The surface in play here belongs to acyl carrier protein, a small protein that ferries growing acyl chains between enzymes. The patch the binder covers is mixed: a cluster of acidic side chains, an exposed arginine, and a helix offering glutamine, threonine, tyrosine, alanine and lysine. The binder is a nanobody, a single antibody domain that reaches its target mainly through three loops, CDR1, CDR2 and CDR3. Structures and binding changes alike come from a computational model; nobody has measured them.

The target, acyl carrier protein: MSTVNVSQILEAIENANLVADVTALDLDKPLRDQGIDSLDFSGVLFNVEEAFGIEIPDDDIDGIQTINQIVTYVNAKV
The starting nanobody: EVQLVESGGGVVQPGGSLRLSCVASRIIFENGLFAWYRQTPGNQRDWLATIGPDGSASYADSVKGRFTVSRDNAKNTVYLQMNSLRPEDTALYYCRDILSGYWGQGTLVTVSS

Co-folded model of the target and the binder:
């Protein structure tokens, strides 16, 4: 089983073109607290879904707030 | 067949503290993403906090600085330490294993003078 790492998640976020500099993001701080509004956050998660071939139900979205949490989630779903 | 059992709810005065527990069974607990939610009648469940496998935690703005989520992998337990409780914190509190999608049954917290 391939392990999805932070760099792959950051690349998917960067490819969404919703964040100016993914390297400036704090991995343990909610994206919504780092200047990424709710619409952009939804777009980020959509691009992660597409990049890794997974589905993130609406019920899970609020509980997945940080890059490290996204990494954990994606690894459990691929 | 994942089971999550919340406990620790009760009646407390404003300014008081409670610690909620969520015991998980039949999962690989150490890999899990666990979150706490609360619900008042007639409303959607509100997310409060999430804790990941490495112990990193995130919090909703409404509880940041007052609530602390933690986990004890040896006991398969997630905790929510609630301090400086307000009447607005009165709700049914749920834990969730995000990766499996299972919810606990809930534990009631009542904050009233």
């Amino acid at each position: 089983m391939s392990t999805v790492n932070v760099s792959q998640i950051l690349e998917a976020i960067e490819n969404a073109n919703l964040v100016a500099d993914v390297t400036a993001l704090d991995l343990d701080k909610p994206l919504r607290d780092q200047g990424i509004d709710s619409l952009d956050f939804s777009g980020v998660l959509f691009n992660v879904e597409e990049a890794f071939g997974i589905e993130i139900p609406d019920d899970d979205i609020d509980g997945i707030q940080t890059i490290n949490q996204i990494v954990t989630y994606v690894n459990a779903k691929v | 067949e994942v089971q999550l059992v919340e406990s620790g709810g009760g009646v407390v005065q404003p300014g008081g503290s409670l610690r909620l527990s969520c015991v998980a069974s039949r999962i690989i607990f150490e890999n899990g993403l666990f979150a706490w939610y609360r619900q008042t009648p007639g409303n959607q469940r509100d997310w409060l906090a999430t804790i990941g496998p490495d112990g990193s935690a995130s919090y909703a703005d409404s509880v940041k600085g007052r609530f602390t989520v933690s986990r004890d992998n040896a006991k398969n337990t997630v905790y929510l330490q609630m301090n400086s409780l307000r009447p607005e914190d009165t709700a049914l509190y749920y834990c969730r294993d995000i990766l499996s999608g299972y919810w606990g049954q809930g534990t009631l917290v009542t904050v009233s003078s």

Numbering simply runs along each chain. On the target, the acidic cluster is Asp59, Asp60 and Asp62, the arginine is Arg32, and the helix carries Gln69, Thr72, Tyr73, Ala76 and Lys77. The model can't place the starting nanobody with any confidence, so the first comparisons have little structure to lean on. Each mutant is compared with the running best, and only changes that improve the prediction are carried forward.

Q: Assume isoleucine in place of Leu33 (CDR1), with tyrosine in place of Arg96 and glutamine in place of Ile98 (both CDR3), were introduced. Is binding to the target predicted to drop?

A: Yes, it's predicted to drop, so the starting design stays. Neither version has a trustworthy pose, so no contacts explain the result, and the three changes can't be told apart.

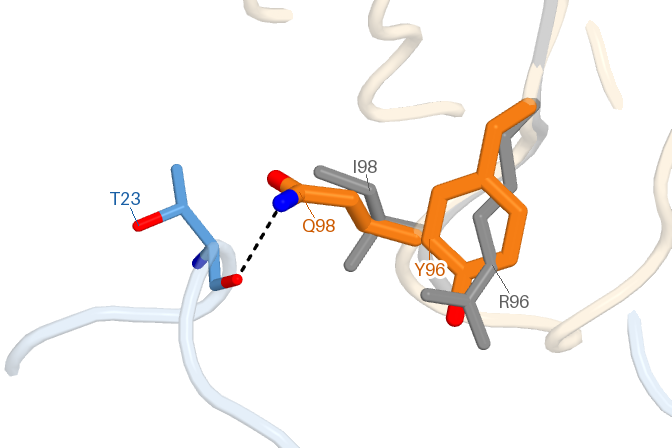
Glutamine in place of Ile98 and tyrosine in place of Arg96, near target Thr23, with the old side chains gray, the new ones orange and the target blue; the old binder is laid onto the new pose. Dashes in these pictures mark polar contacts in a single prediction; the text goes by what most predictions agree on, which may be fewer bonds.

Q: Would tyrosine in place of Asn31 (CDR1), leucine in place of Gly52 and isoleucine in place of Ala57 (both CDR2) strengthen how the binder grips the target?

A: No, the model expects a weaker grip, and the starting design stays. All three side chains are bulkier than the ones they replace, but with no reliable pose before or after, the contacts can't say why that fails.

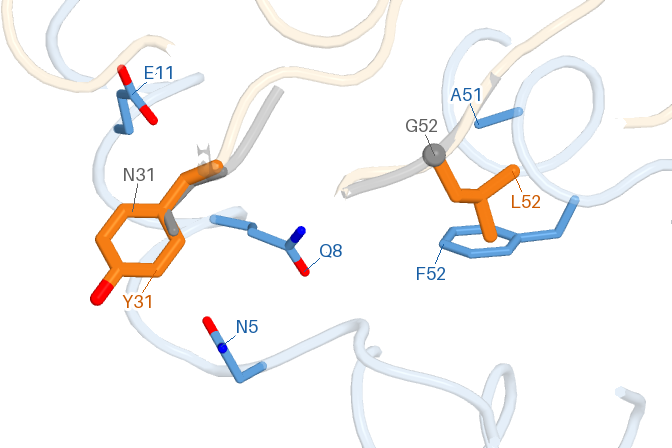
Leucine in place of Gly52 and tyrosine in place of Asn31, near target Asn5, Gln8, Glu11, Ala51 and Phe52, with the old binder laid onto the new pose.

Q: Might the mutant with methionine in place of Ile98 and threonine in place of Ser100, both in CDR3, be expected to bind the target more poorly?

A: No; it's predicted to bind better, and it becomes the running best. The model now settles on a pose in which Met98 rests against the target's Asp60 and Gly63, while Thr100 makes no steady contact. Methionine's long, flexible side chain may suit this spot, though the two changes arrived together.

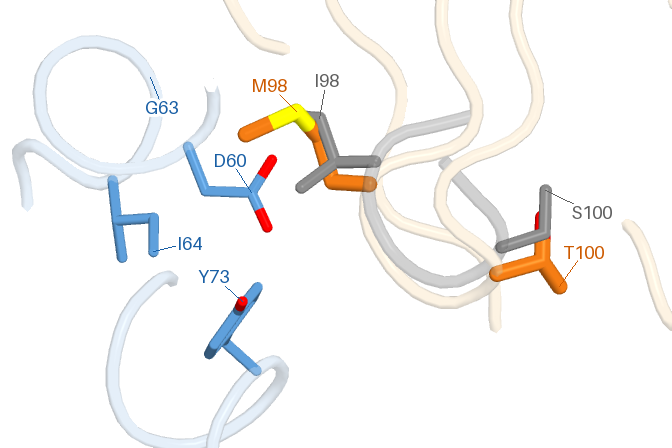
Methionine in place of Ile98 and threonine in place of Ser100, near target Asp60, Gly63, Ile64 and Tyr73.

Q: Does arginine in place of Thr50 (CDR2), together with aspartate in place of Arg96 (CDR3), make this binder stickier to the target?

A: No, it's predicted to be far less sticky, and the running best stands. There, Thr50's side chain hydrogen-bonds to the backbone of Gly63 and touches Gln69, while Arg96 forms salt bridges with Asp59 and Asp60. The mutant has no dependable pose. A likely factor is charge: aspartate would face those acids with the wrong sign. The share owed to Arg50 is unknown.

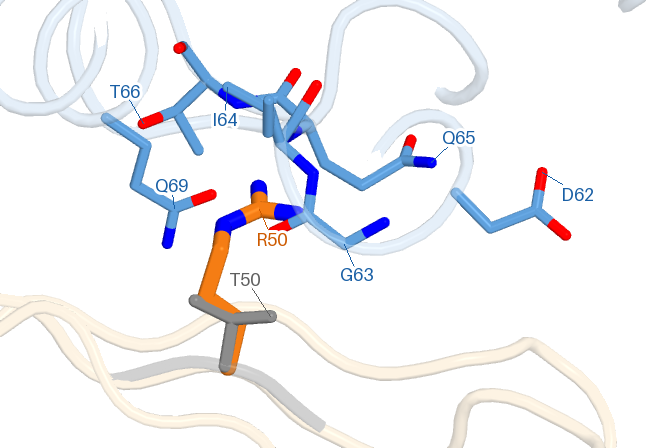
Arginine in place of Thr50, near target Asp62, Gly63, Ile64, Gln65, Thr66 and Gln69, with the mutant laid onto the earlier design's pose.

Q: I'm curious, and would appreciate your insight, about whether isoleucine in place of Ala57, proline in place of Ser58 (both CDR2) and tyrosine in place of Leu99 (CDR3) leave the target bound more firmly than the running best does.

A: No, less firmly, by the model's estimate; the running best is kept. Before the change, Leu99 lies against Thr72, Tyr73 and Ala76, and its backbone hydrogen-bonds to Lys77. Ser58 touches Gln65, and Ala57 only grazes Gln69. No clear pose survives. Tyrosine's larger, more polar side chain may fit Leu99's place poorly, but any of the three could be to blame.

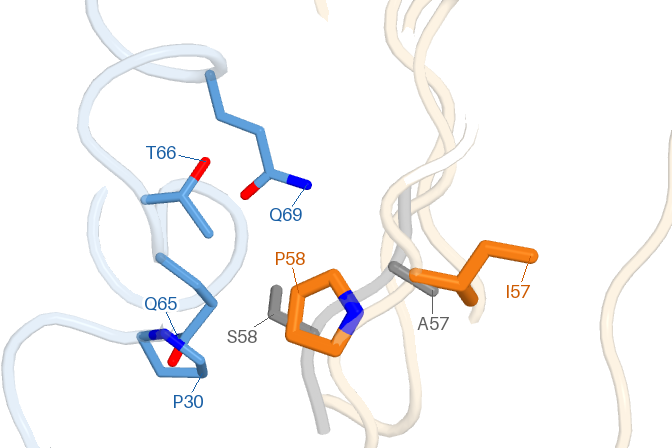
Proline in place of Ser58 and isoleucine in place of Ala57, near target Pro30, Gln65, Thr66 and Gln69.

Q: Does aspartate in place of Gly52, in CDR2, make this binder a weaker binder of the target?

A: No, a stronger one, the model predicts, and this single change is carried forward. Gly52 had no steady contact; Asp52 touches Gln69 and hydrogen-bonds to it, despite sitting near the like-charged Asp28. Elsewhere, the binder's Asp61 gains a salt bridge with the target's Arg32, and Tyr59 a backbone hydrogen bond to it. A polar side chain able to pair with Gln69 probably helps.

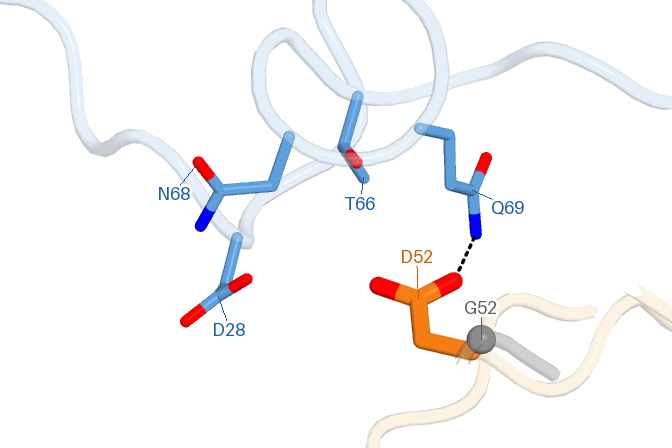
Aspartate in place of Gly52, near target Asp28, Thr66, Asn68 and Gln69.

Q: Assume glycine in place of Asp54, in CDR2, were introduced. Is binding to the target predicted to drop?

A: No, it's predicted to stay about level, and the change isn't kept. Asp54 sits near Asp28, an unfavorable pairing of like charges that glycine removes. But Asp52 loses its contacts with Gln69 in the new pose, while Leu33 gains one there. These shifts may roughly cancel.

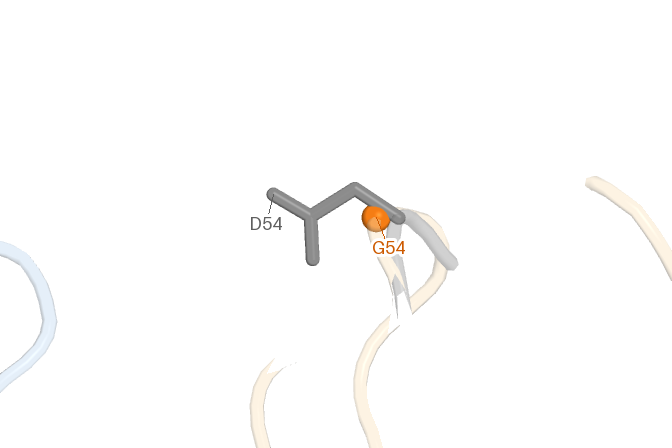
Glycine in place of Asp54, with no target residue close enough to be drawn.

Q: Would methionine in place of Leu33 (CDR1), along with leucine in place of Ser56 (CDR2), strengthen how the binder grips the target?

A: Yes, the predicted grip is stronger, and both changes join the running best. Leu33 only brushed Gln69 and Thr72; Met33 lies firmly against both and against Tyr73. Ser56 grazed Asp28, and Leu56 now rests on it. Larger nonpolar side chains likely give more contact here, but the pair can't be separated.

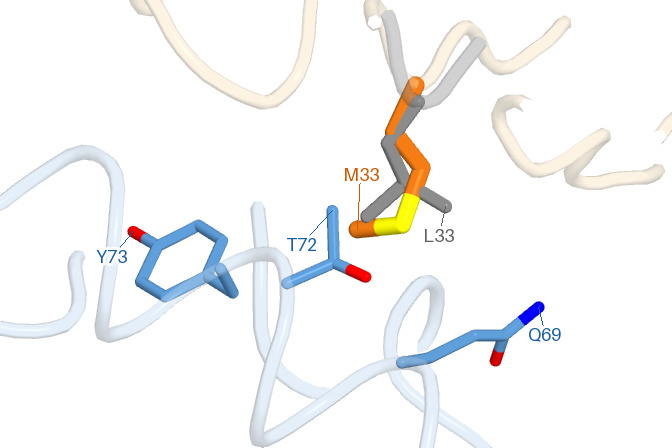
Methionine in place of Leu33, near target Gln69, Thr72 and Tyr73.

Q: Might the mutant with isoleucine in place of Thr50 and leucine in place of Tyr59, both in CDR2, be expected to bind the target more poorly?

A: No; predicted binding is similar, and the running best doesn't change. Ile50 gives up Thr50's hydrogen bond to Gly63 but rests against Gln69, which looks like a fair trade. Position 59 bonds to Arg32 through its backbone, and leucine keeps that bond.

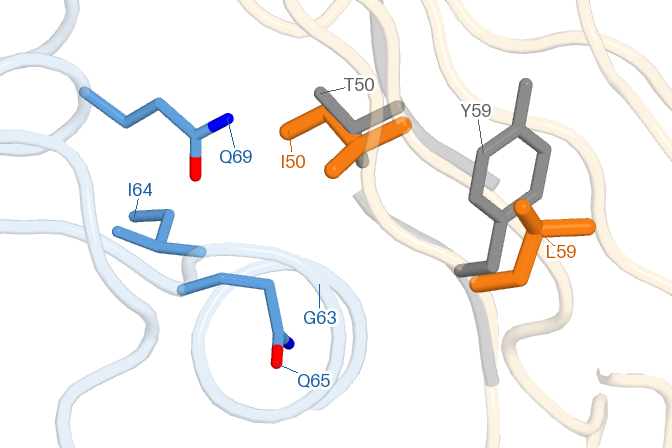
Isoleucine in place of Thr50 and leucine in place of Tyr59, near target Gly63, Ile64, Gln65 and Gln69.

Q: Does aspartate in place of Arg96, with isoleucine in place of Leu99, both in CDR3, make this binder stickier to the target?

A: No, less sticky, according to the model, so neither change is kept. Arg96's salt bridge with Asp60 becomes a clash of like charges. Ile99 keeps the backbone bond to Lys77 and the contacts with Tyr73 and Ala76 but loses Thr72. The charge reversal is the likelier culprit, though the pair was never split.

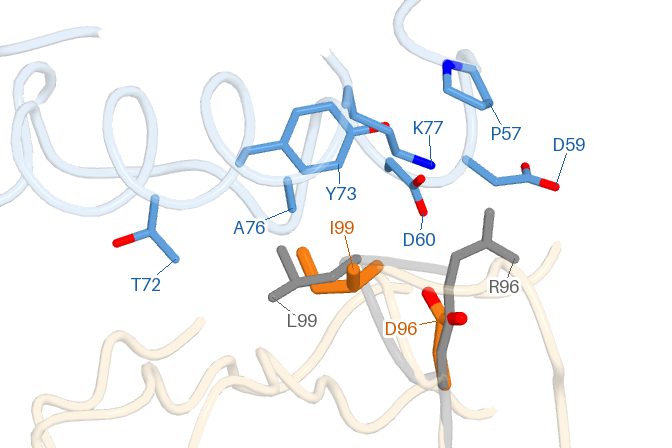
Isoleucine in place of Leu99 and aspartate in place of Arg96, near target Pro57, Asp59, Asp60, Thr72, Tyr73, Ala76 and Lys77.

Q: I'm curious, and would appreciate your insight, about whether arginine in place of Tyr59 (CDR2), arginine in place of Met98 and proline in place of Leu99 (both CDR3) leave the target bound more firmly than the running best does.

A: No, far less firmly, the model suggests, and the running best holds. At stake are Met98's contacts with Asp60 and Gly63, Leu99's with the helix, and the backbone bonds at 59 and 99. The mutant has no reliable pose. Proline's rigid backbone may be a poor match for position 99, but the three changes can't be untangled.

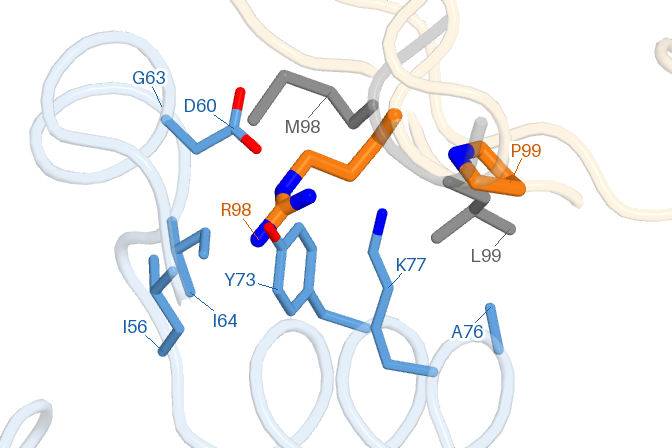
Arginine in place of Met98 and proline in place of Leu99, near target Ile56, Asp60, Gly63, Ile64, Tyr73, Ala76 and Lys77, with the mutant laid onto the earlier design's pose.

Q: Does glycine in place of Asp54, with leucine in place of Tyr59, both in CDR2, make this binder a weaker binder of the target?

A: No, predicted binding is essentially unchanged, and the running best remains. In this background neither Asp54 nor Gly54 has a steady contact with the target, and Leu59 keeps the backbone hydrogen bond to Arg32. With so little altered at the interface, a level result makes sense.

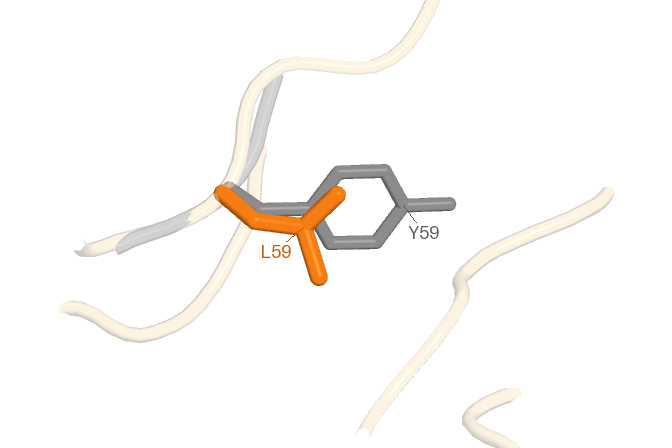
Leucine in place of Tyr59, with no target residue close enough to be drawn.

Q: Assume valine in place of Ser58 and threonine in place of Tyr59, both in CDR2, were introduced. Is binding to the target predicted to drop?

A: No, it's predicted to hold about level, and the changes are dropped. Ser58 touches Gln65 and hydrogen-bonds to Gln69. Val58 loses that bond but reaches Pro30 as well as Gln65, probably exchanging polar contact for nonpolar. Thr59 keeps the backbone bond to Arg32.

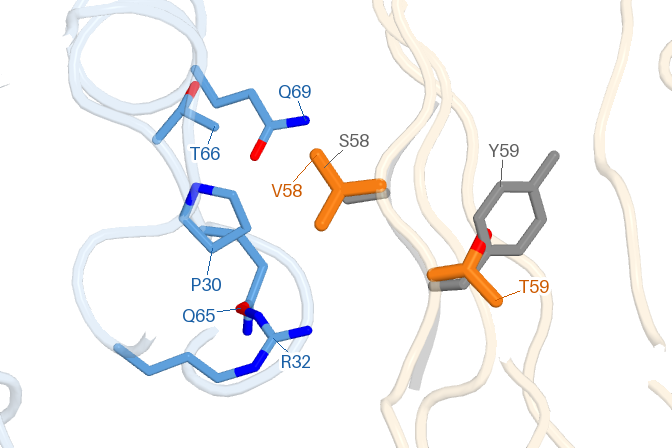
Valine in place of Ser58 and threonine in place of Tyr59, near target Pro30, Arg32, Gln65, Thr66 and Gln69.

Q: Would tyrosine in place of Pro53 (CDR2), histidine in place of Arg96 and tryptophan in place of Thr100 (both CDR3) strengthen how the binder grips the target?

A: No, the model predicts a weaker grip, and the running best stays put. Pro53's contact with Thr72 shrinks to a graze, and Arg96's salt bridge with Asp60 becomes a hydrogen bond from His96. Trp100 finds no steady contact, and Met33 loses Thr72. Histidine carries less positive charge than arginine, which may matter beside these acids, but no single change can be blamed.

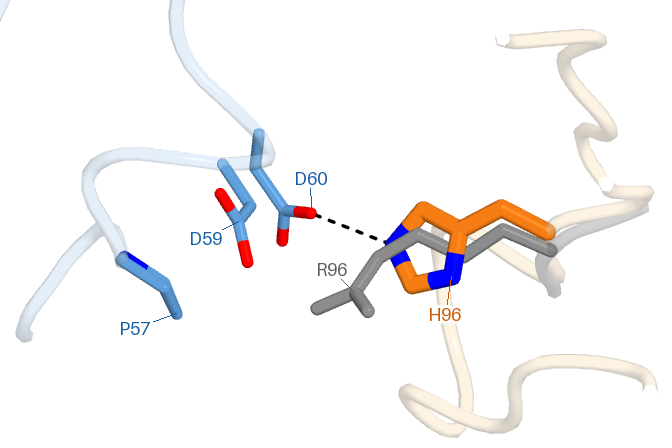
Histidine in place of Arg96, near target Pro57, Asp59 and Asp60.

Q: Might the mutant with glutamate in place of Asn31 (CDR1), isoleucine in place of Ser58 and leucine in place of Tyr59 (both CDR2) be expected to bind the target more poorly?

A: No; it's predicted to bind better, and all three changes are carried forward. Ile58 rests against Pro30, Gln65 and Thr66, where Ser58 had only Gln65 and a hydrogen bond to Gln69. Leu59 keeps its backbone bond, and Glu31 touches nothing steadily. The larger nonpolar side chain at 58 is a plausible source of the gain, but not a proven one.

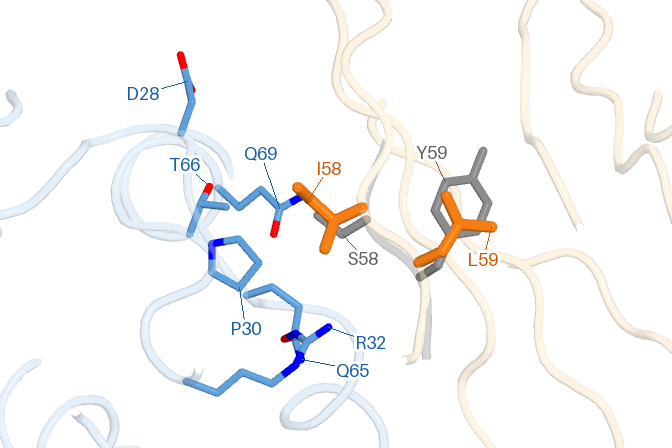
Isoleucine in place of Ser58 and leucine in place of Tyr59, near target Asp28, Pro30, Arg32, Gln65, Thr66 and Gln69.

Q: Does proline in place of Arg96, with phenylalanine in place of Leu99, both in CDR3, make this binder stickier to the target?

A: No, far less sticky in the model, so the running best is kept. Pro96 loses both the salt bridge with Asp60 and the hydrogen bond to Asp59's backbone. Phe99 keeps Thr72, Ala76 and the backbone bond to Lys77, but not Tyr73. Asp52 also loses Gln69. Removing arginine's charge probably hurts, though Phe99 may contribute.

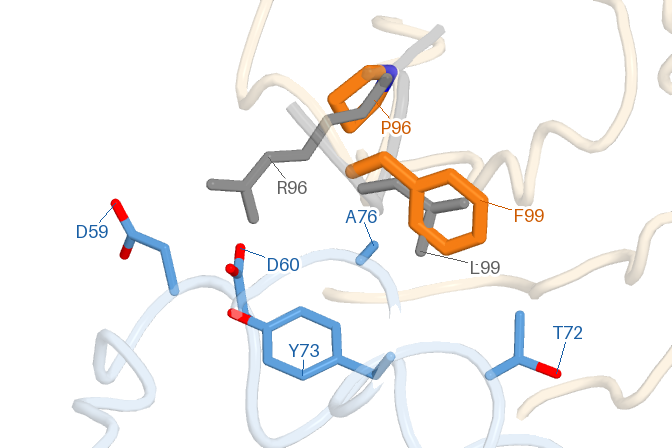
Phenylalanine in place of Leu99 and proline in place of Arg96, near target Asp59, Asp60, Thr72, Tyr73 and Ala76.

Q: I'm curious, and would appreciate your insight, about whether isoleucine in place of Thr50 (CDR2) and glutamate in place of Gly101 (CDR3) leave the target bound more firmly than the running best does.

A: Yes, more firmly, the model predicts, and both changes are kept. Gly101 made no steady contact; Glu101 forms a salt bridge with Lys77 and touches Pro57, though it sits near the like-charged Asp60. Ile50 again trades the Gly63 bond for Gln69. Asp52 loses its contacts with Gln69, so the gain comes in spite of that. The new salt bridge is the likeliest reason.

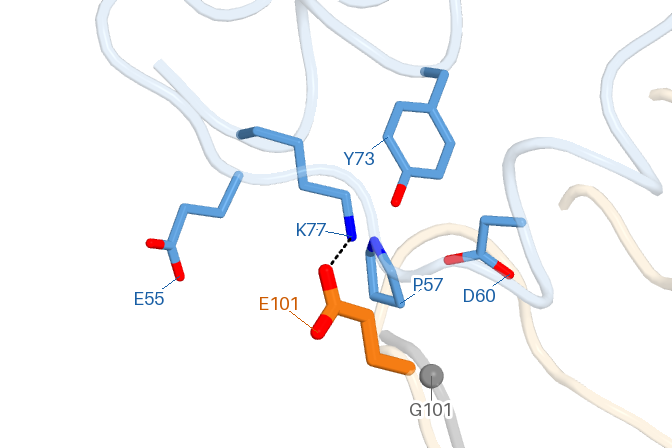
Glutamate in place of Gly101, near target Glu55, Pro57, Asp60, Tyr73 and Lys77.

Q: Does tryptophan in place of Ile50, with serine in place of Leu56, both in CDR2, make this binder a weaker binder of the target?

A: Yes, far weaker by prediction, and the running best stands. Trp50 actually touches more of the helix, adding Thr72 and Tyr73 to Gln69, so its contacts don't explain the fall. Ser56 loses Leu56's contact with Asp28, and Tyr37 loses Asp59. Tryptophan's bulk may force a costly rearrangement, but that's only a guess.

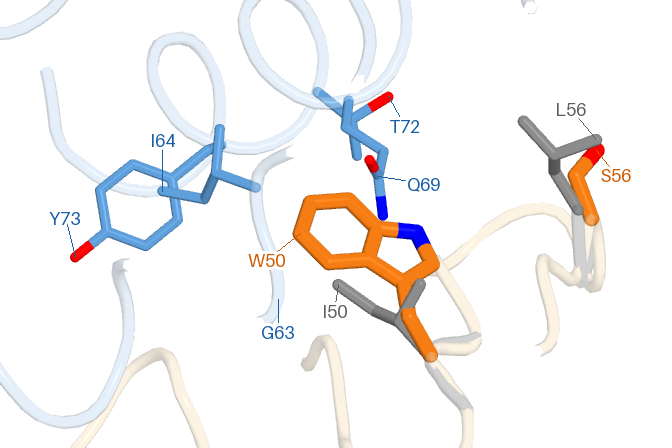
Tryptophan in place of Ile50 and serine in place of Leu56, near target Gly63, Ile64, Gln69, Thr72 and Tyr73, with the old binder laid onto the new pose.

The best design overall is therefore the one carrying Ile50 and Glu101, predicted to bind far better than the start, and with a pose the model is confident in: EVQLVESGGGVVQPGGSLRLSCVASRIIFEEGMFAWYRQTPGNQRDWLAIIDPDGLAILADSVKGRFTVSRDNAKNTVYLQMNSLRPEDTALYYCRDMLTEYWGQGTLVTVSS

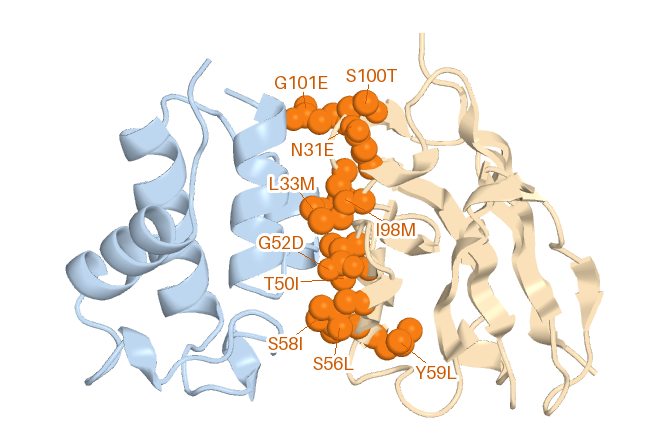
The whole final complex, with the target pale blue, the binder pale orange, and the side chains that differ from the start shown as orange spheres.

So what does this target want from a binder? Above all, the predictions favor charges that complement its own. Position 96 should stay arginine, facing Asp60: tyrosine, aspartate, histidine and proline all appeared in weaker mutants, though always alongside other changes. Glutamate at 101 suits Lys77, and the framework's Asp61 and Arg45 pair with Arg32 and Asp59.

Next come nonpolar side chains of the right shape. Leucine at 99 looks best against Thr72, Tyr73 and Ala76; isoleucine, tyrosine, phenylalanine and proline all came with losses, never tested alone. Methionine fits at 98 and 33, while glutamine or arginine at 98 appeared only in weaker mutants. Isoleucine at 58 and leucine at 56 accompany gains. Position 50 accepts threonine or isoleucine, but arginine and tryptophan each came with a large predicted loss.

Aspartate at 52 has the cleanest support, since it was tested alone, although its contact with Gln69 is gone from the final pose. Position 59 works through its backbone, so leucine and threonine serve about as well as tyrosine, and position 54 tolerates glycine. What to avoid, on this evidence, is negative charge at 96, proline in the contacting stretch of CDR3, and bulk added without regard to fit.